Antibody variants against a shikimate kinase

The binder, an antibody Fv, covers a surface of Chlamydia pneumoniae shikimate kinase made of helices, adjoining loops and a little strand. Every structure and outcome here comes from computation, not from experiment.

Target: MTIILCGLPTSGKSSLGKALAKFLNLPFYDLDDLIVSNYSSALYSSSAEIYKAYGDQKFSECEARILETLPPEDALISLGGGTLMYEASYRAIQTRGALVFLSVELPLIYERLEKRGLPERLKEAMKTKPLSEILTERIDRMKEIADYIFPVDHVDHSSKSSLEQASQDLITLLKS

Starting design: VH: QVQLVQSGAEVKKPGESVKVSCKASGYTFTNNNFHWVRQAPGQGLEWMGWIFPLLGITQYNEKFKGRVTITADKSTSTAYMELSSLRSEDTAVYYCARADGKEAYWGQGTTVTVSS VL: DIQMTQSPSSLSASVGDRVTITCKASQNINSGLAWYQQKPGKAPKLLISSAGKLQSGVPSRFSGSGSGTDFTLTISSLQPEDFATYFCQQRDIDTVTFGQGTKVEIK

A model of the two together, with the target as the first chain:
Amino acid sequence: MTIILCGLPTSGKSSLGKALAKFLNLPFYDLDDLIVSNYSSALYSSSAEIYKAYGDQKFSECEARILETLPPEDALISLGGGTLMYEASYRAIQTRGALVFLSVELPLIYERLEKRGLPERLKEAMKTKPLSEILTERIDRMKEIADYIFPVDHVDHSSKSSLEQASQDLITLLKS
Amino acid sequence: QVQLVQSGAEVKKPGESVKVSCKASGYTFTNNNFHWVRQAPGQGLEWMGWIFPLLGITQYNEKFKGRVTITADKSTSTAYMELSSLRSEDTAVYYCARADGKEAYWGQGTTVTVSS
Amino acid sequence: DIQMTQSPSSLSASVGDRVTITCKASQNINSGLAWYQQKPGKAPKLLISSAGKLQSGVPSRFSGSGSGTDFTLTISSLQPEDFATYFCQQRDIDTVTFGQGTKVEIK
Repeated sequence: MTIILCGLPTSGKSSLGKALAKFLNLPFYDLDDLIVSNYSSALYSSSAEIYKAYGDQKFSECEARILETLPPEDALISLGGGTLMYEASYRAIQTRGALVFLSVELPLIYERLEKRGLPERLKEAMKTKPLSEILTERIDRMKEIADYIFPVDHVDHSSKSSLEQASQDLITLLKS
Repeated sequence: QVQLVQSGAEVKKPGESVKVSCKASGYTFTNNNFHWVRQAPGQGLEWMGWIFPLLGITQYNEKFKGRVTITADKSTSTAYMELSSLRSEDTAVYYCARADGKEAYWGQGTTVTVSS
Repeated sequence: DIQMTQSPSSLSASVGDRVTITCKASQNINSGLAWYQQKPGKAPKLLISSAGKLQSGVPSRFSGSGSGTDFTLTISSLQPEDFATYFCQQRDIDTVTFGQGTKVEIK
């Protein structure tokens, strides 16, 4: 069974996704890493740099293209924080597997964003809307389309044992 | 140590095709794009296209679209570039290259000579 | 399509000279520019990425600067081994463009 992780920035999609993929012995695809691997070409070293260079529309088209071309075998896929706001990307994963929303309460998201800084995609969206409206819209969208909602507020993403426990809890949820 | 080793020199006649290979070693073949770049004698570098072997995604320079086909064989860690309907102006050194924004590796080049 | 124009096409300089090569993009490319060195009969070598990031093993006499449309490669004190052709390179999201090259000849 393919498992697809979505969530706001700082929800730990990559760290938990990597741990879960190892636990299940599945290939792991991180969409931001695939963007960098496919599009960097000696010029860019991060998905944020690529986003800044090409803008939201072109970046979203690249995300969808990658999702449409992933190998059909079962895998663990971690999405970007704004990926599912683009309709073609949602359609690309809609029938692929179980979509899991890694949920974090907004006060903790704000705390983490304050410490780590805002991703370029959020900065761009903030040119036309308050951050609170953007985050609420993304949460509402992900809750609407996800097959499962998995709270991760308590997960310590720097702890191997915490990630392993969260992985087991998520597997239990997926079997229910 | 990352290495890109290309197939040997080719002599072709106009109208024929050529297929150049690029075998990668020293890293995971599927993780990065392979680019094909050519250089005619005394001329600059001309990008032909790339392939992302993991997903099979390709992009071509419009100048060569319709004549160039870039493929990859994951089982042998080898990328290929095939150029059809060869002309004398296709005489060049053909390079494969891998670049990820931090590092770049180039093959040794393959000389293709197109002469009547 | 983004076009890259290098200046000069060629230059002659003495060992120890400061050499400056420019590259101009037809559109804003932010800092998305690389510089390559190519010696006769050899594949190109990446010197600088992201307009100014010096690659490992490249001598510190090489530096890059610029953003937007105007970029500069500088060799602060030219050495005999710096005889080569230099190319700038950019990438849009899908395609790659090289400048036409600058041949540096040592007097």

Numbering runs sequentially along each chain. Binder residues are marked heavy or light; all others belong to the target. Each variant is compared with the parent sequence, the best design so far.

1. Heavy Ile57Met changes a CDR-H2 residue that rests against Thr69. Does it weaken or strengthen binding? Result: it greatly strengthens predicted binding and joins the parent sequence. Methionine touches Arg65, Ile66 and Thr69, and heavy Gln59 gains a hydrogen bond to Arg65. The longer, flexible side chain probably lies better along this helix.

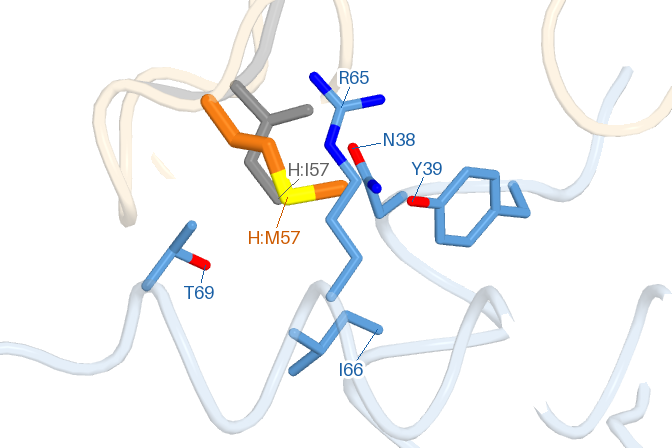
Heavy Ile57Met near Arg65, Ile66 and Thr69, with the old side chain gray, the new one orange and target residues blue. Throughout, dashed lines are the polar contacts of just the one model drawn; only those that persist from model to model count as bonds in the text.

2. Heavy Met57Val/light Arg91Ser replaces that methionine and a CDR-L3 arginine that hydrogen-bonds to Ser41 and, through its backbone, to Tyr54. Should this variant be prioritized? Result: no, predicted binding falls sharply, and no reliable complex emerges. Both replacements may be too short, but their effects cannot be separated.

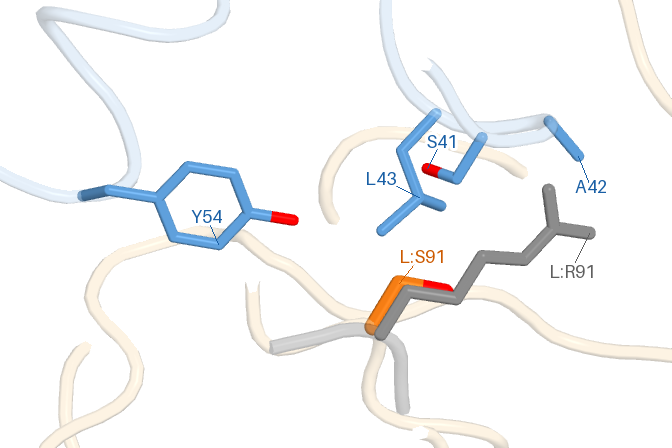
Light Arg91Ser with Ser41, Ala42, Leu43 and Tyr54.

3. Light Gly32His adds a ring in CDR-L1, where glycine grazes Leu43 and Tyr44. Is it beneficial, detrimental or neutral? Result: detrimental to predicted binding. Histidine contacts and hydrogen-bonds to Tyr44, but light Ser50 loses its bond to the Leu43 backbone. The added bulk may nudge the target loop out of place.

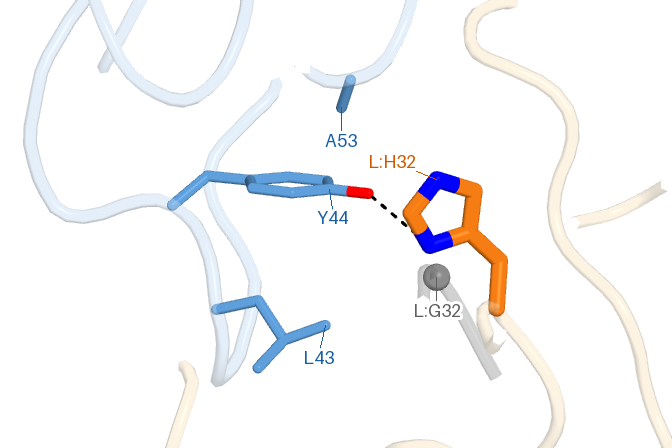
Light Gly32His beside Leu43, Tyr44 and Ala53.

4. Heavy Met57Arg/Gly101Ala alters the methionine on the Arg65 helix and a CDR-H3 glycine that brushes Ser41, Ala42 and Tyr44. Does binding weaken or strengthen? Result: it is predicted to weaken greatly, with no dependable binding arrangement. Arginine may repel Arg65, or alanine may crowd the loop; either could be responsible.

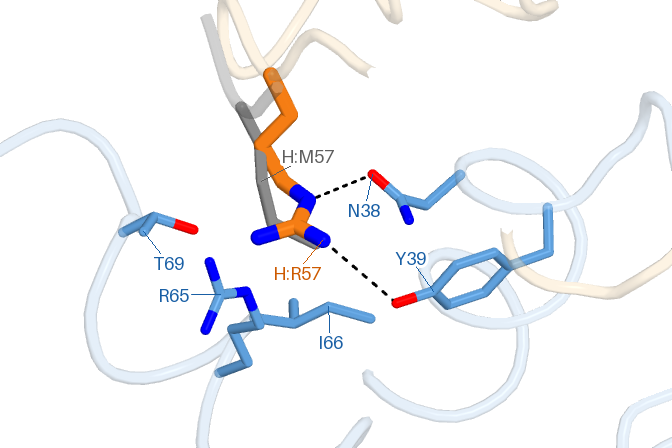
Heavy Met57Arg near Arg65, Ile66 and Thr69.

5. Heavy Asn33Tyr/Glu103Phe replaces a CDR-H1 asparagine, hydrogen-bonded to the side chain and backbone of Asn38, and a CDR-H3 glutamate without steady target contact. Does it deserve priority? Result: no, expected binding drops steeply and the antibody cannot be placed with confidence. Tyrosine may be too large for the close fit at Asn38, though the phenylalanine could also contribute.

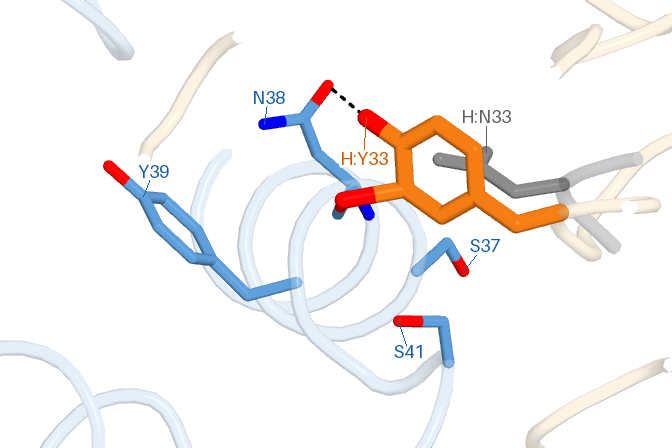
Heavy Asn33Tyr with Ser37, Asn38, Tyr39 and Ser41.

6. Heavy Phe52Gly/light Asp92Thr removes a CDR-H2 ring lying against Leu34, Ser37 and Asn38, and a CDR-L3 salt bridge to Lys58. Which label fits? Result: neutral in the prediction, so the parent sequence stays. Glycine only skims Asn38, heavy Trp50 loses contact with it, and threonine bonds through its backbone to Tyr54. The contacts do not explain why these losses cost so little.

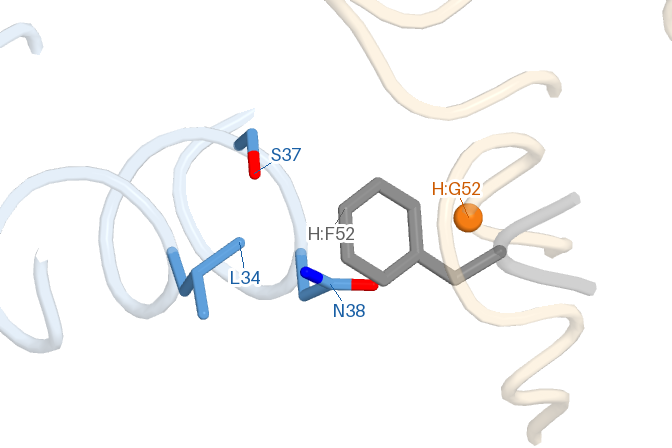
Heavy Phe52Gly with Leu34, Ser37 and Asn38.

7. Heavy Asp100Thr/light Gly32Trp changes a CDR-H3 aspartate just touching Ser41 and Ala42, and the glycine beside Leu43 and Tyr44. Is binding weaker or stronger? Result: weaker, as modelled. Threonine grazes Ser41, while tryptophan spreads over Leu43, Tyr44, Glu49 and Ala53. Light Ile93 gains a backbone bond to Tyr54, but light Ser50 again loses its bond. Crowding is plausible, although the tryptophan is not tested alone.

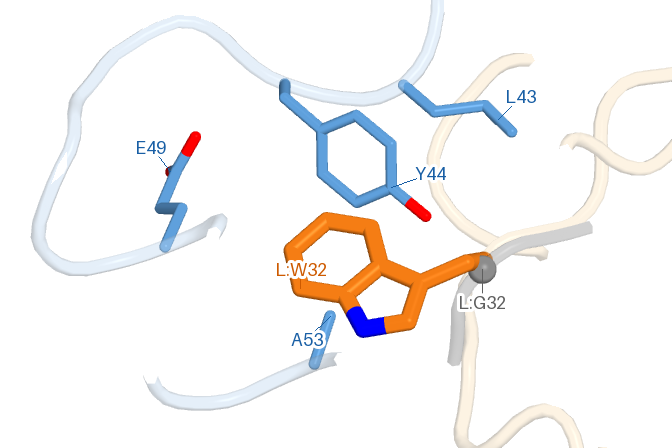
Light Gly32Trp among Leu43, Tyr44, Glu49 and Ala53.

8. Light Ser50Ala/Arg91Lys replaces the CDR-L2 serine bonded to the Leu43 backbone and the arginine bonded to Ser41 and Tyr54. Is it worth prioritizing? Result: not particularly; predicted binding is about unchanged and neither edit is kept. Alanine only brushes Leu43. Lysine lies against Ser41 and retains the backbone bond to Tyr54, and heavy Asn32 gains a bond to Ser40. Lysine seems an adequate substitute, and the serine's bond appears dispensable here.

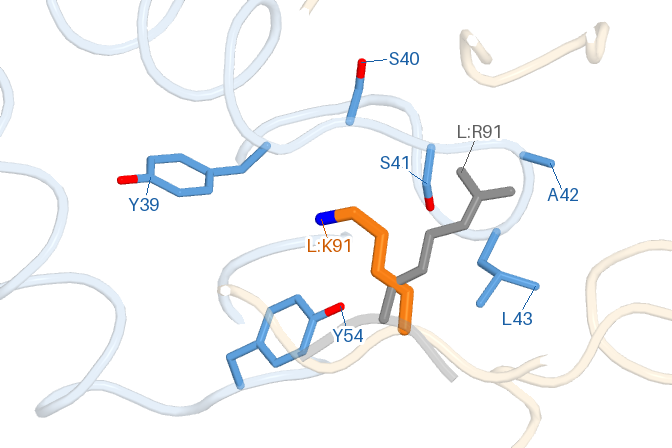
Light Arg91Lys near Tyr39, Ser41 and Tyr54.

9. Light Arg91Lys/Ile93Ser repeats that arginine edit and replaces a CDR-L3 isoleucine nestled among Tyr39, Tyr54, Lys58 and Cys62. Beneficial, detrimental or neutral? Result: strongly detrimental in the prediction, with no trustworthy complex. Since lysine is tolerated in variant 8, suspicion falls on the small, polar serine, which probably leaves a largely hydrophobic niche unfilled.

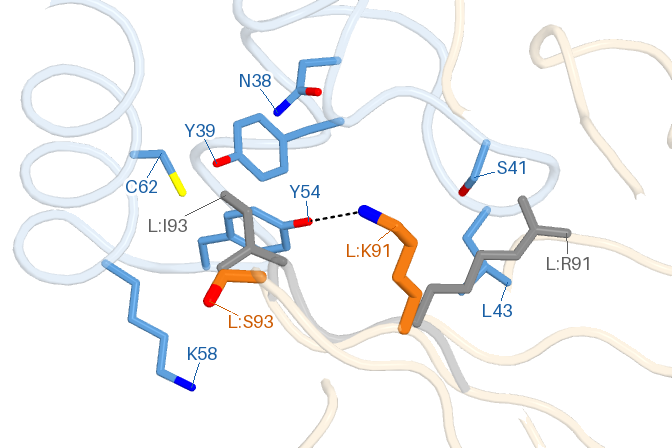
Light Arg91Lys/Ile93Ser with Tyr39, Ser41, Tyr54, Lys58 and Cys62.

10. Heavy Asp100Glu/Glu103Arg changes the CDR-H3 aspartate grazing Ser41 and Ala42 and the glutamate with no steady contact. Does this weaken or strengthen binding? Result: predicted binding strengthens greatly, and both edits enter the parent sequence. The new residues only skim Ser40 and Ala42, respectively. However, the backbone of heavy Gly101 now bonds to Ser40 and the Ala42 backbone, and heavy Leu54 meets Tyr29, while heavy Asn33 loses its bond to the Asn38 backbone. The pair may work indirectly, by settling CDR-H3 against the target loop.

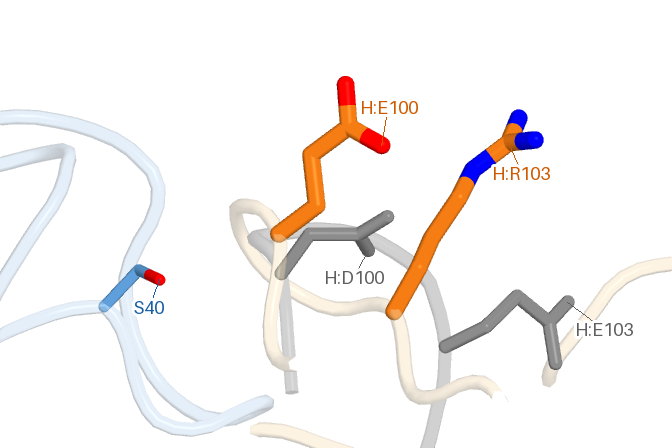
Heavy Asp100Glu/Glu103Arg near Ser40.

11. Heavy Asn31Lys replaces a CDR-H1 residue in faint contact with Ser37. Should it be made first? Result: there is no particular reason; expected binding holds steady and the edit is not kept. Lysine bonds to Ser37 through its backbone, and heavy Leu55 reaches Thr69, but light Asn30 loses its bond to Ala53 and light Ile93 leaves Cys62. The side chain at this peripheral position probably matters little.

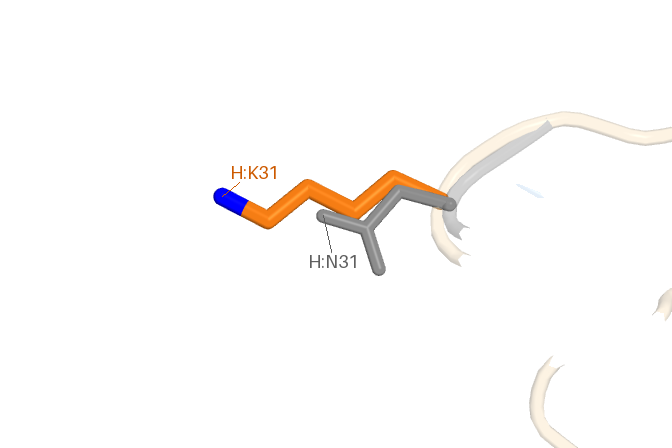
Heavy Asn31Lys, with no target residue close enough to draw.

12. Heavy Leu54Tyr changes a CDR-H2 leucine resting on Tyr29. How should it be labelled? Result: detrimental to modelled binding. Tyrosine touches both Tyr29 and Leu34, and heavy Asn33 regains its bond to the Asn38 backbone, but heavy Leu55 loses Ile66. The larger ring may lever its neighbor off the helix.

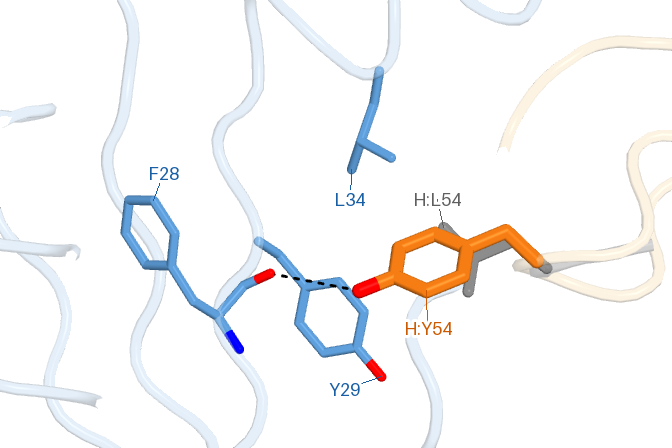
Heavy Leu54Tyr beside Phe28, Tyr29 and Leu34.

13. Light Arg91His replaces an arginine that now lies against Tyr39 and Ser41 and bonds to Ser41, the Asn38 backbone and Tyr54. Does binding weaken or strengthen? Result: it is predicted to weaken greatly. Histidine touches Ser41 and Leu43 and keeps only the backbone bond to Tyr54. Among other shifts, heavy Gln59 loses its bond to Arg65. A rigid ring probably fits poorly where flexible arginine or lysine can adapt.

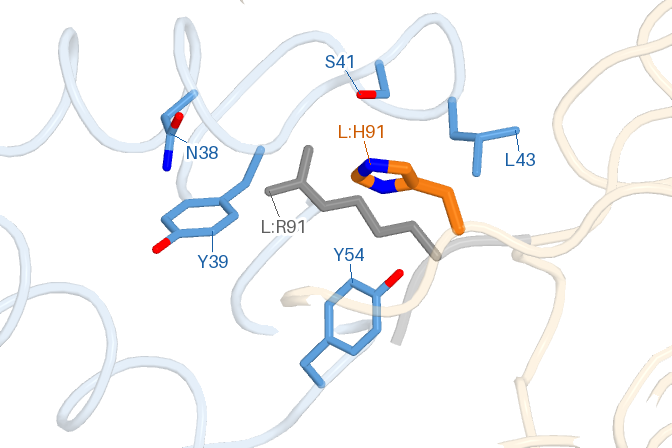
Light Arg91His with Asn38, Tyr39, Ser41, Leu43 and Tyr54.

14. Heavy Lys102Leu/light Arg91His combines that edit with replacing a CDR-H3 lysine that runs along Leu43, Tyr44 and Ser45 and forms a salt bridge with Glu49. Should it be prioritized? Result: no, computed binding falls sharply. Leucine retains Leu43 and Tyr44 but cannot pair with Glu49. Histidine bonds to Ser41 and Tyr54, while heavy Gly101 loses Ser40 and light Ser49 loses Ala42. Histidine alone is already costly, so the leucine's share is unclear.

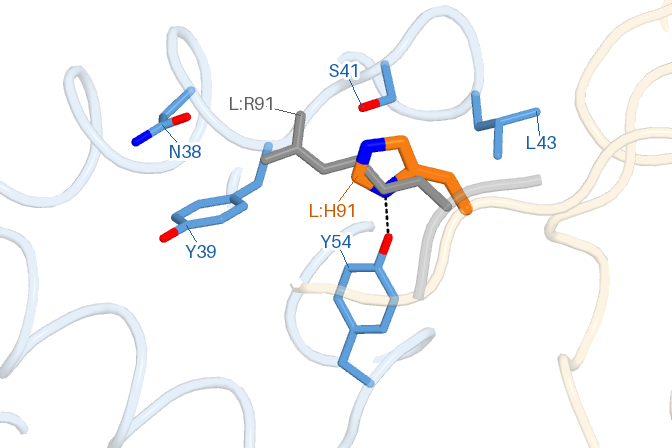
Light Arg91His near Asn38, Ser41 and Tyr54.

15. Heavy Lys102Leu/light Gly32His replaces the lysine paired with Glu49 and the glycine skimming Leu43 and Tyr44. Is it beneficial, detrimental or neutral? Result: strongly detrimental to predicted binding. Leucine covers Leu43 through Ser45, and histidine touches Tyr44 and Ala53. The salt bridge disappears, as do bonds from light Ser49 to Ala42 and light Asp94 to Tyr39. The drop exceeds that of histidine alone, hinting that the charge matters, though the parent sequence has changed since variant 3.

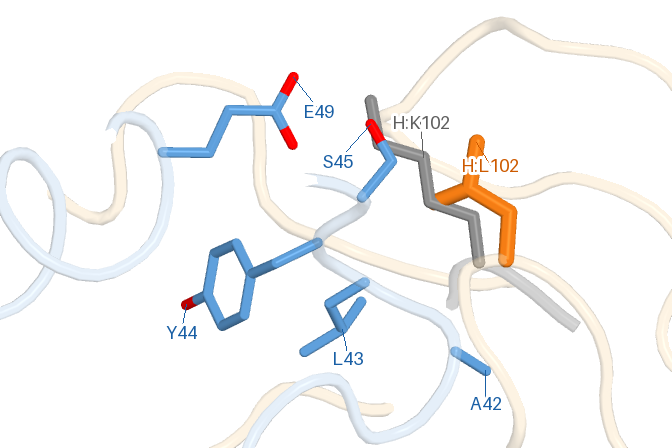
Heavy Lys102Leu with Leu43, Tyr44, Ser45 and Glu49.

16. Light Arg91Gln puts an uncharged amide in place of the arginine contacting Asn38, Tyr39, Ser41 and Tyr54. Does it weaken or strengthen binding? Result: neither; predicted binding is about level and the parent sequence stands. Glutamine keeps only the backbone bond to Tyr54. Heavy Asn32, Asn33 and Lys102 gain bonds to the target backbone, perhaps offsetting lost contacts at heavy Trp50, Leu54 and Gly101. Flexibility seems to matter more here than charge.

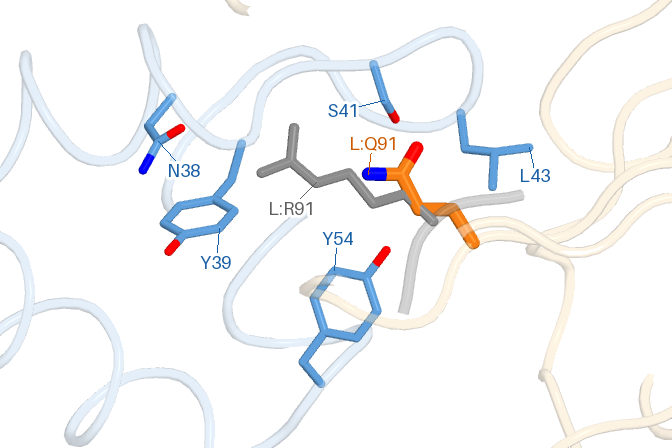
Light Arg91Gln with Asn38, Tyr39, Ser41, Leu43 and Tyr54.

The best design is variant 10, carrying heavy Ile57Met/Asp100Glu/Glu103Arg. It is predicted to bind far better than the start, through a confidently modelled interface.

Final design: VH: QVQLVQSGAEVKKPGESVKVSCKASGYTFTNNNFHWVRQAPGQGLEWMGWIFPLLGMTQYNEKFKGRVTITADKSTSTAYMELSSLRSEDTAVYYCARAEGKRAYWGQGTTVTVSS VL: DIQMTQSPSSLSASVGDRVTITCKASQNINSGLAWYQQKPGKAPKLLISSAGKLQSGVPSRFSGSGSGTDFTLTISSLQPEDFATYFCQQRDIDTVTFGQGTKVEIK

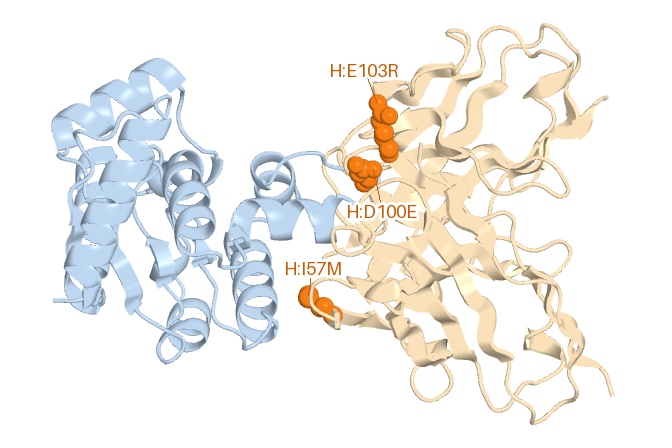
The final complex, with the target pale blue, the binder pale orange and side chains that differ from the start as orange spheres.

What does this target want from a binder? Along the Arg65–Ile66 helix, the predictions favor a long, flexible nonpolar side chain, heavy Met57, supported by heavy Leu55 and Gln59. At the Ser40–Ser45 loop, they favor heavy Glu100 and Arg103 together, with heavy Gly101 making backbone bonds. Light position 91 suits a flexible polar residue: arginine, with glutamine or lysine tolerated. Paired edits suggest, less firmly, keeping hydrophobic light Ile93 against Tyr54, Lys58 and Cys62, compact heavy Asn33 at Asn38, and positive heavy Lys102 opposite Glu49.

The predictions disfavor the rings tried at light 32, light 91 and heavy 54, even where they add contacts. Valine or arginine at heavy 57 also looks risky, though neither is tested alone.